# Shaping a minibinder against arsenate reductase

The starting design is an 85-residue helical minibinder that meets its target, arsenate reductase, along a surface rich in lysine and arginine.

Target sequence: MALTFYWYPKCGTCRKAKKWLDEHGIAYEAVHIVENPPSKALLKDFYEKSGLPIKRLFNTSGQKYRELGLKDKIPEMSDEEALELLASDGMLIKRPVLAGDAFAMFGFKEDAYEKLLKK

Starting binder: QRRRRLYGFDAEMMDDYIENYEGDLSPRQLRRLRRILRRAARKGKVTKREWRRLMRRYYDVVYEATPKKGFFGEEDREAYRAAQQ

Predicted structure:
């Protein structure tokens, strides 16, 4: 199972998730979400596999989300516009992102990782 | 007439802020964070000054709850410092 883990090293939640993966011997490729953000096409794939509403792909606790007023703007965006915005700046993407062939998870919850990655 | 700058805050944003540290909080601390954030979510919009005060209160609880070297990373420390000004 090929897993890609998009993270921001300064983010505490990301560090927690990475530690969990390492402690449980889960193999993955780590990608810095700001330096190498996923493309729009890849984000669309993650979006479709996540089953989440588009707003949940955004880092709503982030400073840039707030400064851009995205809470009020996102409801007026098409999914394509939102995906384009997310692709333009990795700081806007909810992190970490753990992506596999059949899933994409945004954020970290230990029980969710356990259910998906521990059989 | 110019609109005053307001920041939106809703229940989904509240959930995200709580999720960031949920596993690190005692039930008492979690109740305190919910109370703090729910007040802002009921208003729906806050001024920049109100936002700073909200974040200071939020990080006061989080900083007290998280281990010194645990998952309170550099990004969180920067945000906390900014909220205290």

The binder's first helix sets Glu12, Asp16 and Glu19 against the target's Lys55, Arg56 and Lys94, while Tyr17 and Asn20 hydrogen-bond to target Ser61. From the third helix, Trp51 leans on target Arg66. From the fourth, Glu74 and Glu75 reach the target loop bearing Tyr8 and Lys10.

Every structure and binding effect here is computed, not measured. Each mutant is built on the current lead and compared with it. Residues belong to the binder unless marked as the target's.

## Tyrosine 7 to phenylalanine, aspartate 24 to proline

Predicted binding is sharply reduced, with no reliable bound arrangement. Both positions lie in loops: Tyr7 rests against target Arg66, and Asp24 forms a salt bridge with target Lys16. Phenylalanine keeps the ring, but proline removes a charge and restricts the backbone, which may be the greater disturbance.

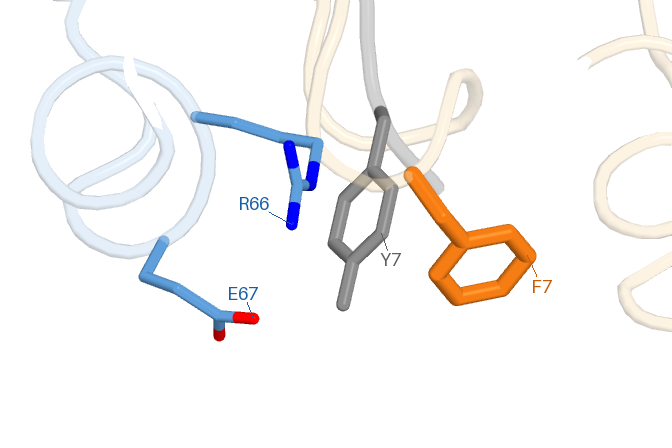
Tyrosine 7 to phenylalanine, overlaid on the earlier pose near target Arg66 and Glu67, with the old side chain gray, the new one orange and target residues blue. Dashes in these pictures mark polar contacts in a single prediction; some don't hold up in repeat predictions, and the text doesn't count them.

## Tyrosine 17 to phenylalanine, glutamate 75 to tyrosine

The modelled interface deteriorates badly and loses its definition. Tyr17 hydrogen-bonds to the backbone of target Ser61, and Glu75 pairs with target Arg95. Phenylalanine has no hydroxyl and tyrosine no charge, so either loss could matter.

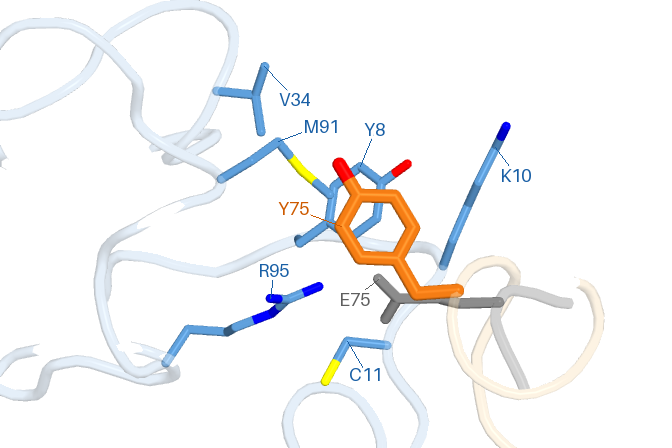
Glutamate 75 to tyrosine, overlaid on the earlier pose near target Tyr8, Lys10 and Arg95.

## Aspartate 16 to tyrosine, glutamate 75 to glutamine, glutamate 78 to arginine

Predicted affinity is much lower, and the binder's placement is uncertain. Asp16 normally bridges target Arg56 and Lys94 and hydrogen-bonds to target Thr60, while Glu78 only grazes target Lys10. Removing these acids along with Glu75, and adding a base, probably suits such a positive surface poorly.

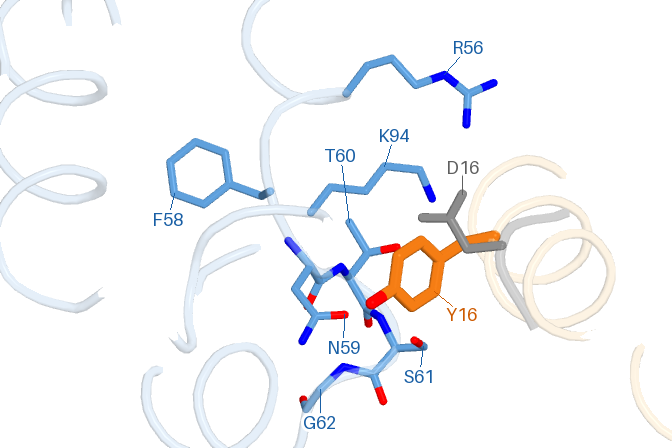
Aspartate 16 to tyrosine, overlaid on the earlier pose near target Arg56, Thr60 and Lys94.

## Glutamate 19 to tyrosine, phenylalanine 71 to alanine, glutamate 74 to aspartate

Predicted binding falls steeply, leaving no dependable pose. Tyrosine cannot replace the salt bridge from Glu19 to target Lys94, and aspartate shortens the reach toward target Lys10. Phe71 has no lasting target contact to lose, though it may support its own loop.

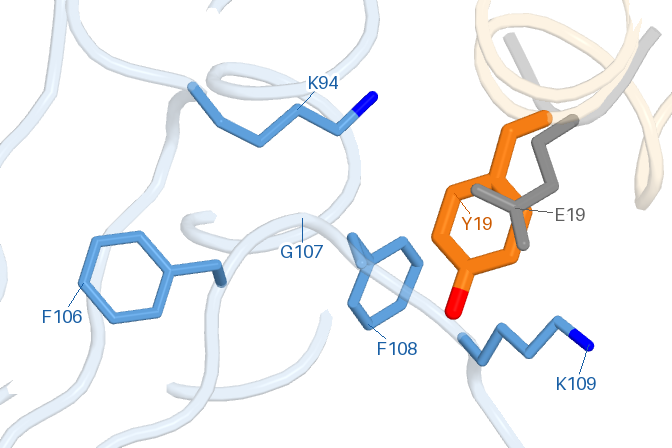
Glutamate 19 to tyrosine, with target Lys94, Phe106 and Lys109.

## Phenylalanine 71 to leucine, glycine 73 to methionine

The modelled interface improves, and this mutant becomes the current lead. These loop positions previously offered little contact. Now Leu71 lies against target Arg15, and Met73 nestles among target Tyr8, Lys10 and Cys11. Flexible nonpolar side chains plausibly suit the aromatic ring and the long carbon stems of these basic residues.

The pose also shifts. Glu19 gains a backbone hydrogen bond with target Thr13, while Arg5 loses its bond to target Glu67, and Asp10 and Glu12 give up contacts with target Lys55.

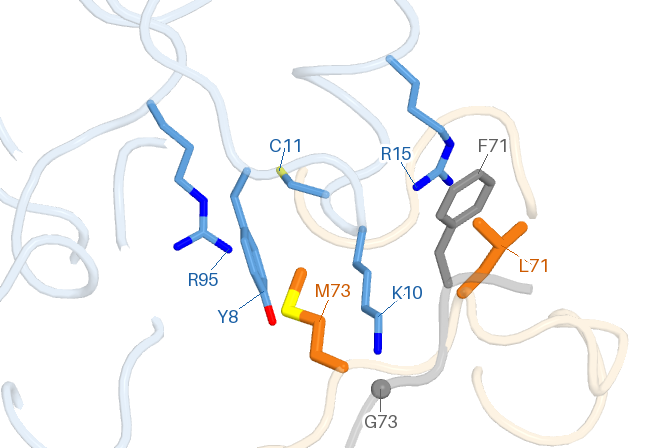
Glycine 73 to methionine and phenylalanine 71 to leucine, with the old binder overlaid on the new pose near target Tyr8, Lys10, Cys11 and Arg15.

## Tyrosine 17 to lysine, tryptophan 51 to tyrosine, glutamate 74 to alanine

Predicted affinity is far lower, with no settled pose. In the lead, Tyr17 covers target Ser61, Trp51 meets target Arg66, and Glu74 pairs with target Lys10. Position 51 stays aromatic, so the lost ring at 17 and the more positive charge are likelier causes.

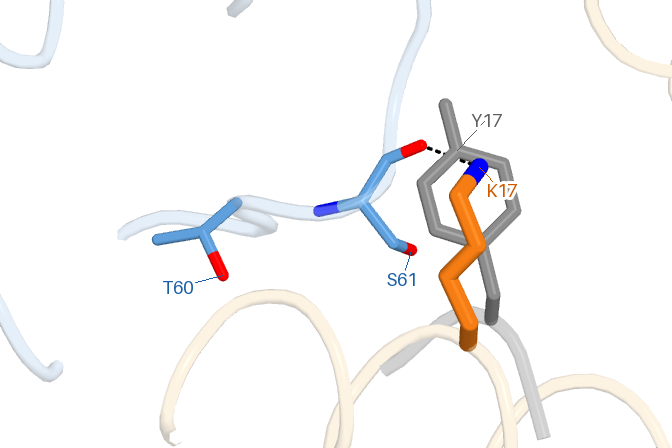
Tyrosine 17 to lysine, with target Thr60 and Ser61.

## Glutamate 19 to serine, phenylalanine 72 to tryptophan

Predicted binding is reduced. Ser19 keeps the backbone hydrogen bond and side contact with target Thr13, but loses the salt bridge to target Lys94, which may explain the decline. Trp72 merely brushes target Lys10, as phenylalanine does. Elsewhere, Glu75 trades target Met91 for target Gln63.

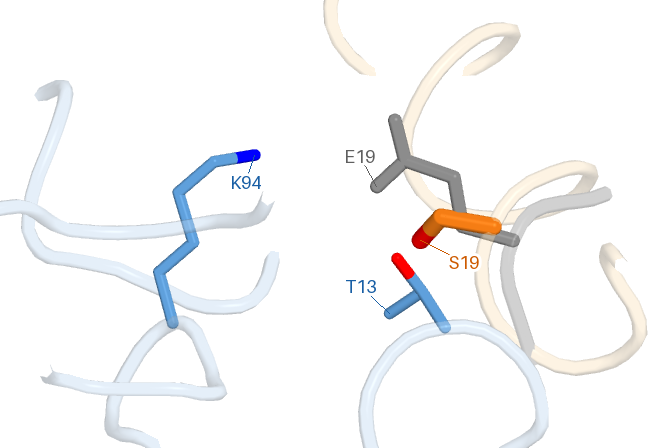
Glutamate 19 to serine, with target Thr13 and Lys94.

## Methionine 13 to tyrosine, glutamate 22 to aspartate, aspartate 24 to leucine

The modelled interface deteriorates severely, and no trustworthy pose emerges. Met13 sits against target Thr60, where a rigid ring may not fit. The mutant also shortens Glu22, the partner of target Lys16, and removes the acid at 24, now paired with target Arg15.

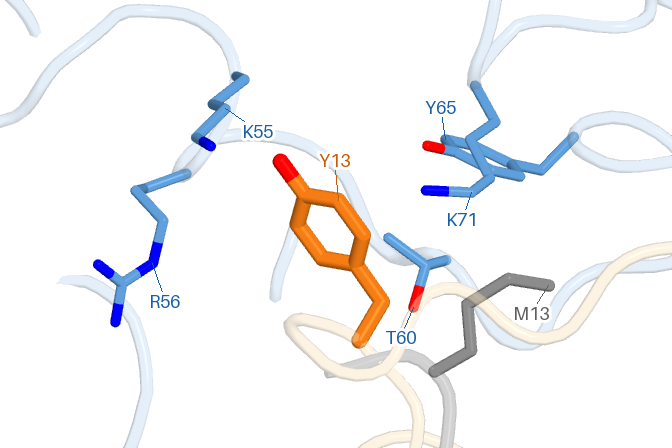
Methionine 13 to tyrosine, overlaid on the earlier pose near target Thr60, Tyr65 and Lys71.

## Glutamate 19 to isoleucine, glutamate 75 to phenylalanine

Predicted affinity drops greatly, and the docking becomes unreliable. Isoleucine cannot pair with target Lys94. Glu75 now touches target Met91, a seemingly good neighbor for phenylalanine, but the loss of negative charge may outweigh any nonpolar gain.

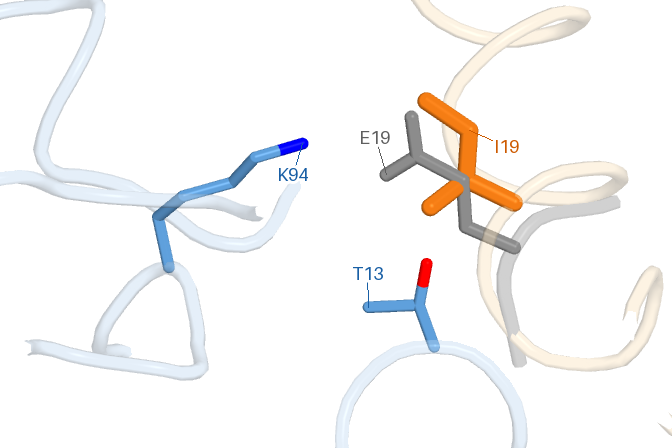
Glutamate 19 to isoleucine, overlaid on the earlier pose near target Thr13 and Lys94.

## Glutamate 12 to lysine, methionine 13 to tryptophan, tryptophan 51 to glutamate

Predicted binding is greatly reduced, with no clear placement. Lys12 likely repels target Arg56, the salt-bridge partner of Glu12. Trp13 adds bulk where methionine meets target Thr60, and Glu51 removes the ring beside target Arg66. Their effects cannot be separated.

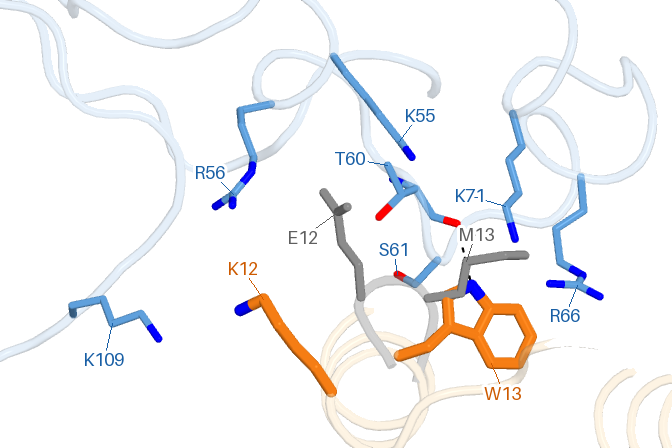
Methionine 13 to tryptophan and glutamate 12 to lysine, with target Lys55, Arg56 and Thr60.

## Aspartate 16 to glutamate, glutamate 19 to leucine, glutamate 75 to valine

The modelled interface deteriorates markedly and has no dependable geometry. Asp16 bonds to both the backbone and side chain of target Thr60 while pairing with target Lys94, an arrangement a longer acid may disturb. Leucine and valine also remove the charges beside target Lys94 and Met91.

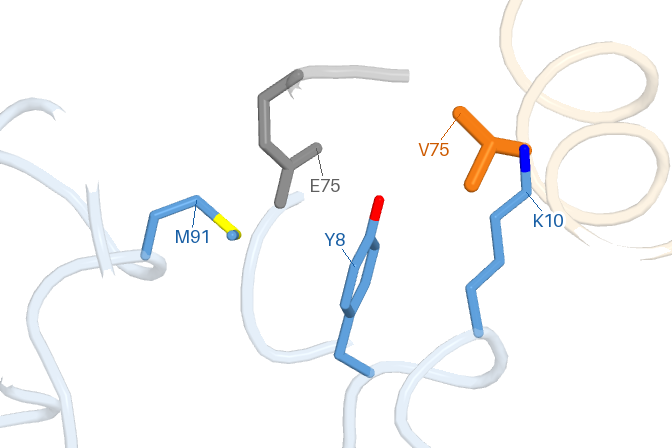
Glutamate 75 to valine, overlaid on the earlier pose near target Tyr8, Lys10 and Met91.

## Aspartate 24 to leucine, tryptophan 51 to tyrosine, alanine 79 to aspartate

Predicted affinity is higher, so all three mutations enter the current lead. Where Ala79 hardly reaches target Gln63, Asp79 contacts it and forms a salt bridge with target Arg66, a plausible source of the gain. Tyr51 keeps a ring against that arginine, and Lys45 regains a salt bridge to target Asp72.

Leu24 gives up the pairing with target Arg15, which appears dispensable here. Both Leu24 and Tyr51 occur in earlier, much poorer mutants, a reminder that a combination's result need not describe each member.

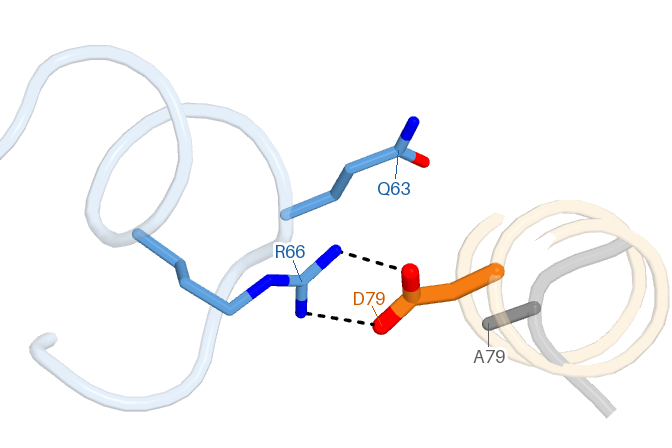
Alanine 79 to aspartate, with target Gln63 and Arg66.

## Tyrosine 17 to serine, lysine 45 to histidine, glutamate 74 to valine

Predicted binding suffers heavily, and the pose is uncertain. Serine probably cannot cover target Ser61 as Tyr17 does, and mostly neutral histidine is a poor partner for target Asp72. Glu74 only skims target Tyr8 in this lead, but valine removes another negative charge.

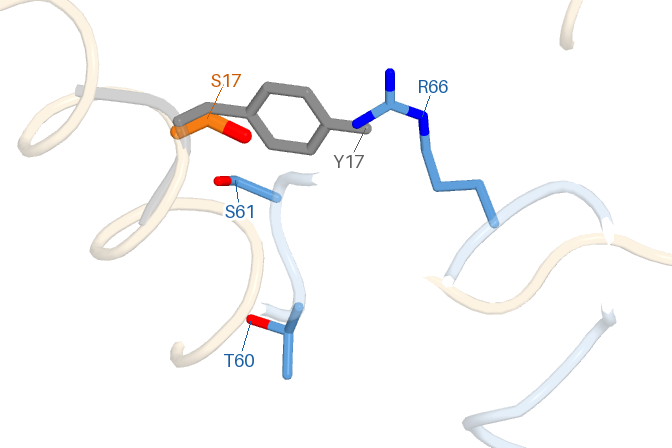
Tyrosine 17 to serine, with target Thr60, Ser61 and Arg66.

## Aspartate 16 to glutamate, tyrosine 21 to aspartate, leucine 71 to isoleucine

Predicted affinity is much lower, with no convincing pose. Lengthening Asp16 may again upset its bonds to target Thr60, and isoleucine branches differently where Leu71 meets target Arg15. Tyr21 scarcely contacts target Gly12, so contacts say little about its role.

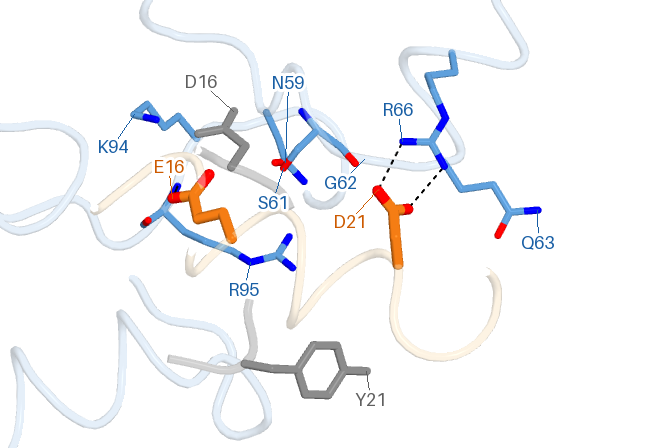
Aspartate 16 to glutamate and tyrosine 21 to aspartate, with target Ser61, Lys94 and Arg95.

## Aspartate 16 to tryptophan, tyrosine 21 to leucine, glutamate 75 to leucine

The modelled interface deteriorates drastically, leaving placement unresolved. Bulky, neutral tryptophan cannot reproduce Asp16's links to target Thr60 and Lys94. The leucines remove a peripheral ring and the acid beside target Met91, and either may add to the loss.

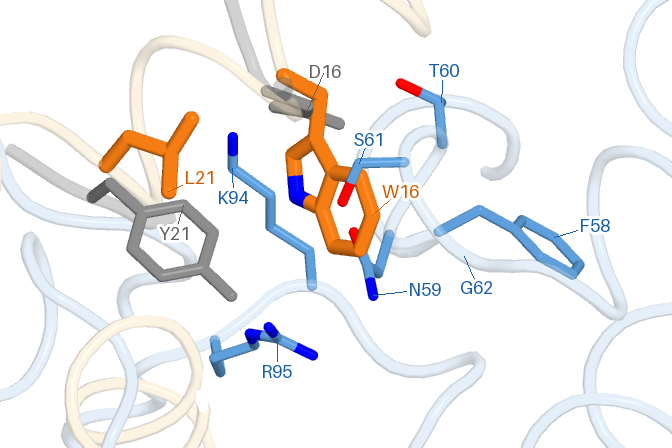
Aspartate 16 to tryptophan and tyrosine 21 to leucine, overlaid on the earlier pose near target Thr60, Ser61 and Lys94.

## Leucine 71 to phenylalanine, aspartate 79 to glutamate

Predicted binding is strongly reduced, although a pose survives. Phe71 only grazes target Lys10 and Arg15, losing leucine's close fit against the arginine. Glu79 keeps the salt bridge to target Arg66 but loses contact with target Gln63. Shape therefore seems to matter even when chemical character is conserved.

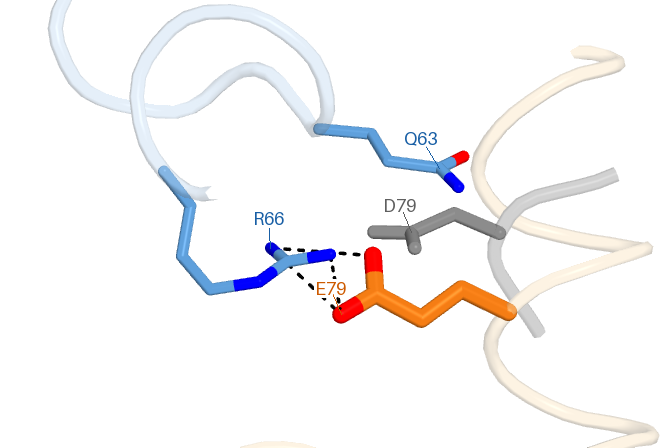
Aspartate 79 to glutamate, with target Gln63 and Arg66.

## Methionine 13 to isoleucine, proline 67 to arginine, alanine 82 to glutamate

The modelled interface improves, and this mutant takes over as the current lead. Ile13 retains methionine's contact with target Thr60 but not those with target Tyr65 and Lys71. Glu82 adds a hydrogen bond to target Gln63 where alanine has no steady contact, despite approaching the like-charged target Glu67. Neither proline nor arginine at 67 engages the target consistently, so contacts do not explain any effect there.

Tyr17 and Glu74 also gain hydrogen bonds at target Gly62 and Tyr8, while Lys45 loses its salt bridge. No single mutation can take the credit.

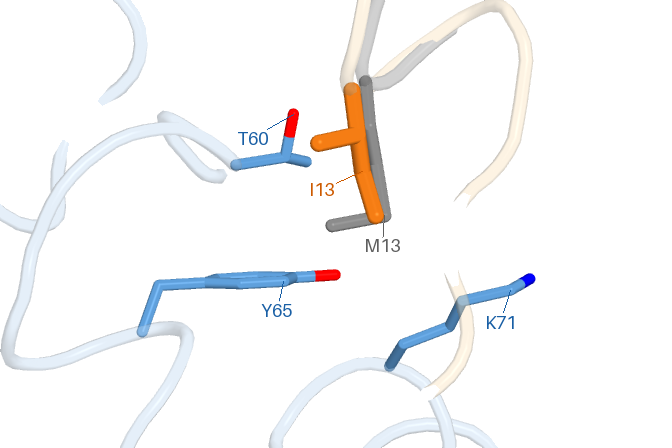
Methionine 13 to isoleucine, with target Thr60, Tyr65 and Lys71.

## What this target wants from a binder

That last mutant is the best design overall, with a confidently modelled interface and predicted binding far better than at the start. It carries Ile13, Leu24, Tyr51, Arg67, Leu71, Met73, Asp79 and Glu82.

Final binder: QRRRRLYGFDAEIMDDYIENYEGLLSPRQLRRLRRILRRAARKGKVTKREYRRLMRRYYDVVYEATRKKGLFMEEDREDYREAQQ

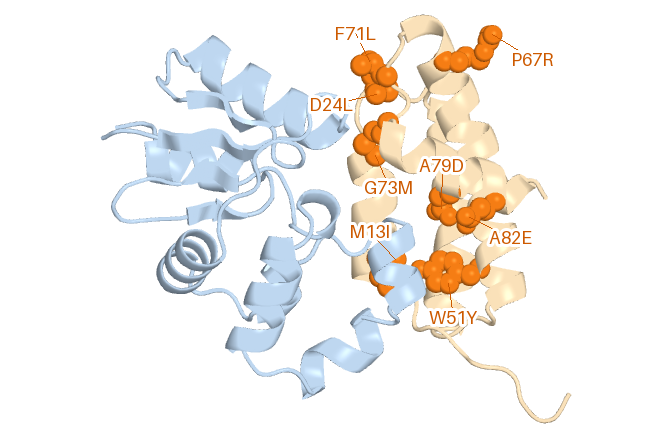
The final complex, with the target pale blue, the binder pale orange and side chains that differ from the start as orange spheres.

The predictions favor an acidic first helix: Glu12 for target Arg56, a short Asp16 for target Thr60 and Lys94, and Glu19 for that same lysine. Beside them, they favor an aliphatic residue at 13 and a tyrosine at 17 against target Ser61.

They also favor nonpolar Leu71 and Met73 against target Tyr8, Lys10, Cys11 and Arg15, followed by acids at 74 and 75. Around target Gln63 and Arg66, the preferred set is a ring at 51, aspartate at 79 and glutamate at 82.

Most mutations are tested only in combination, so the warnings are inferences. The predictions argue against stripping acids from 12, 16, 19, 74 or 75, placing large rings at 13 or 16, replacing Tyr17, and assuming that aspartate and glutamate, or leucine and its nonpolar relatives, are interchangeable.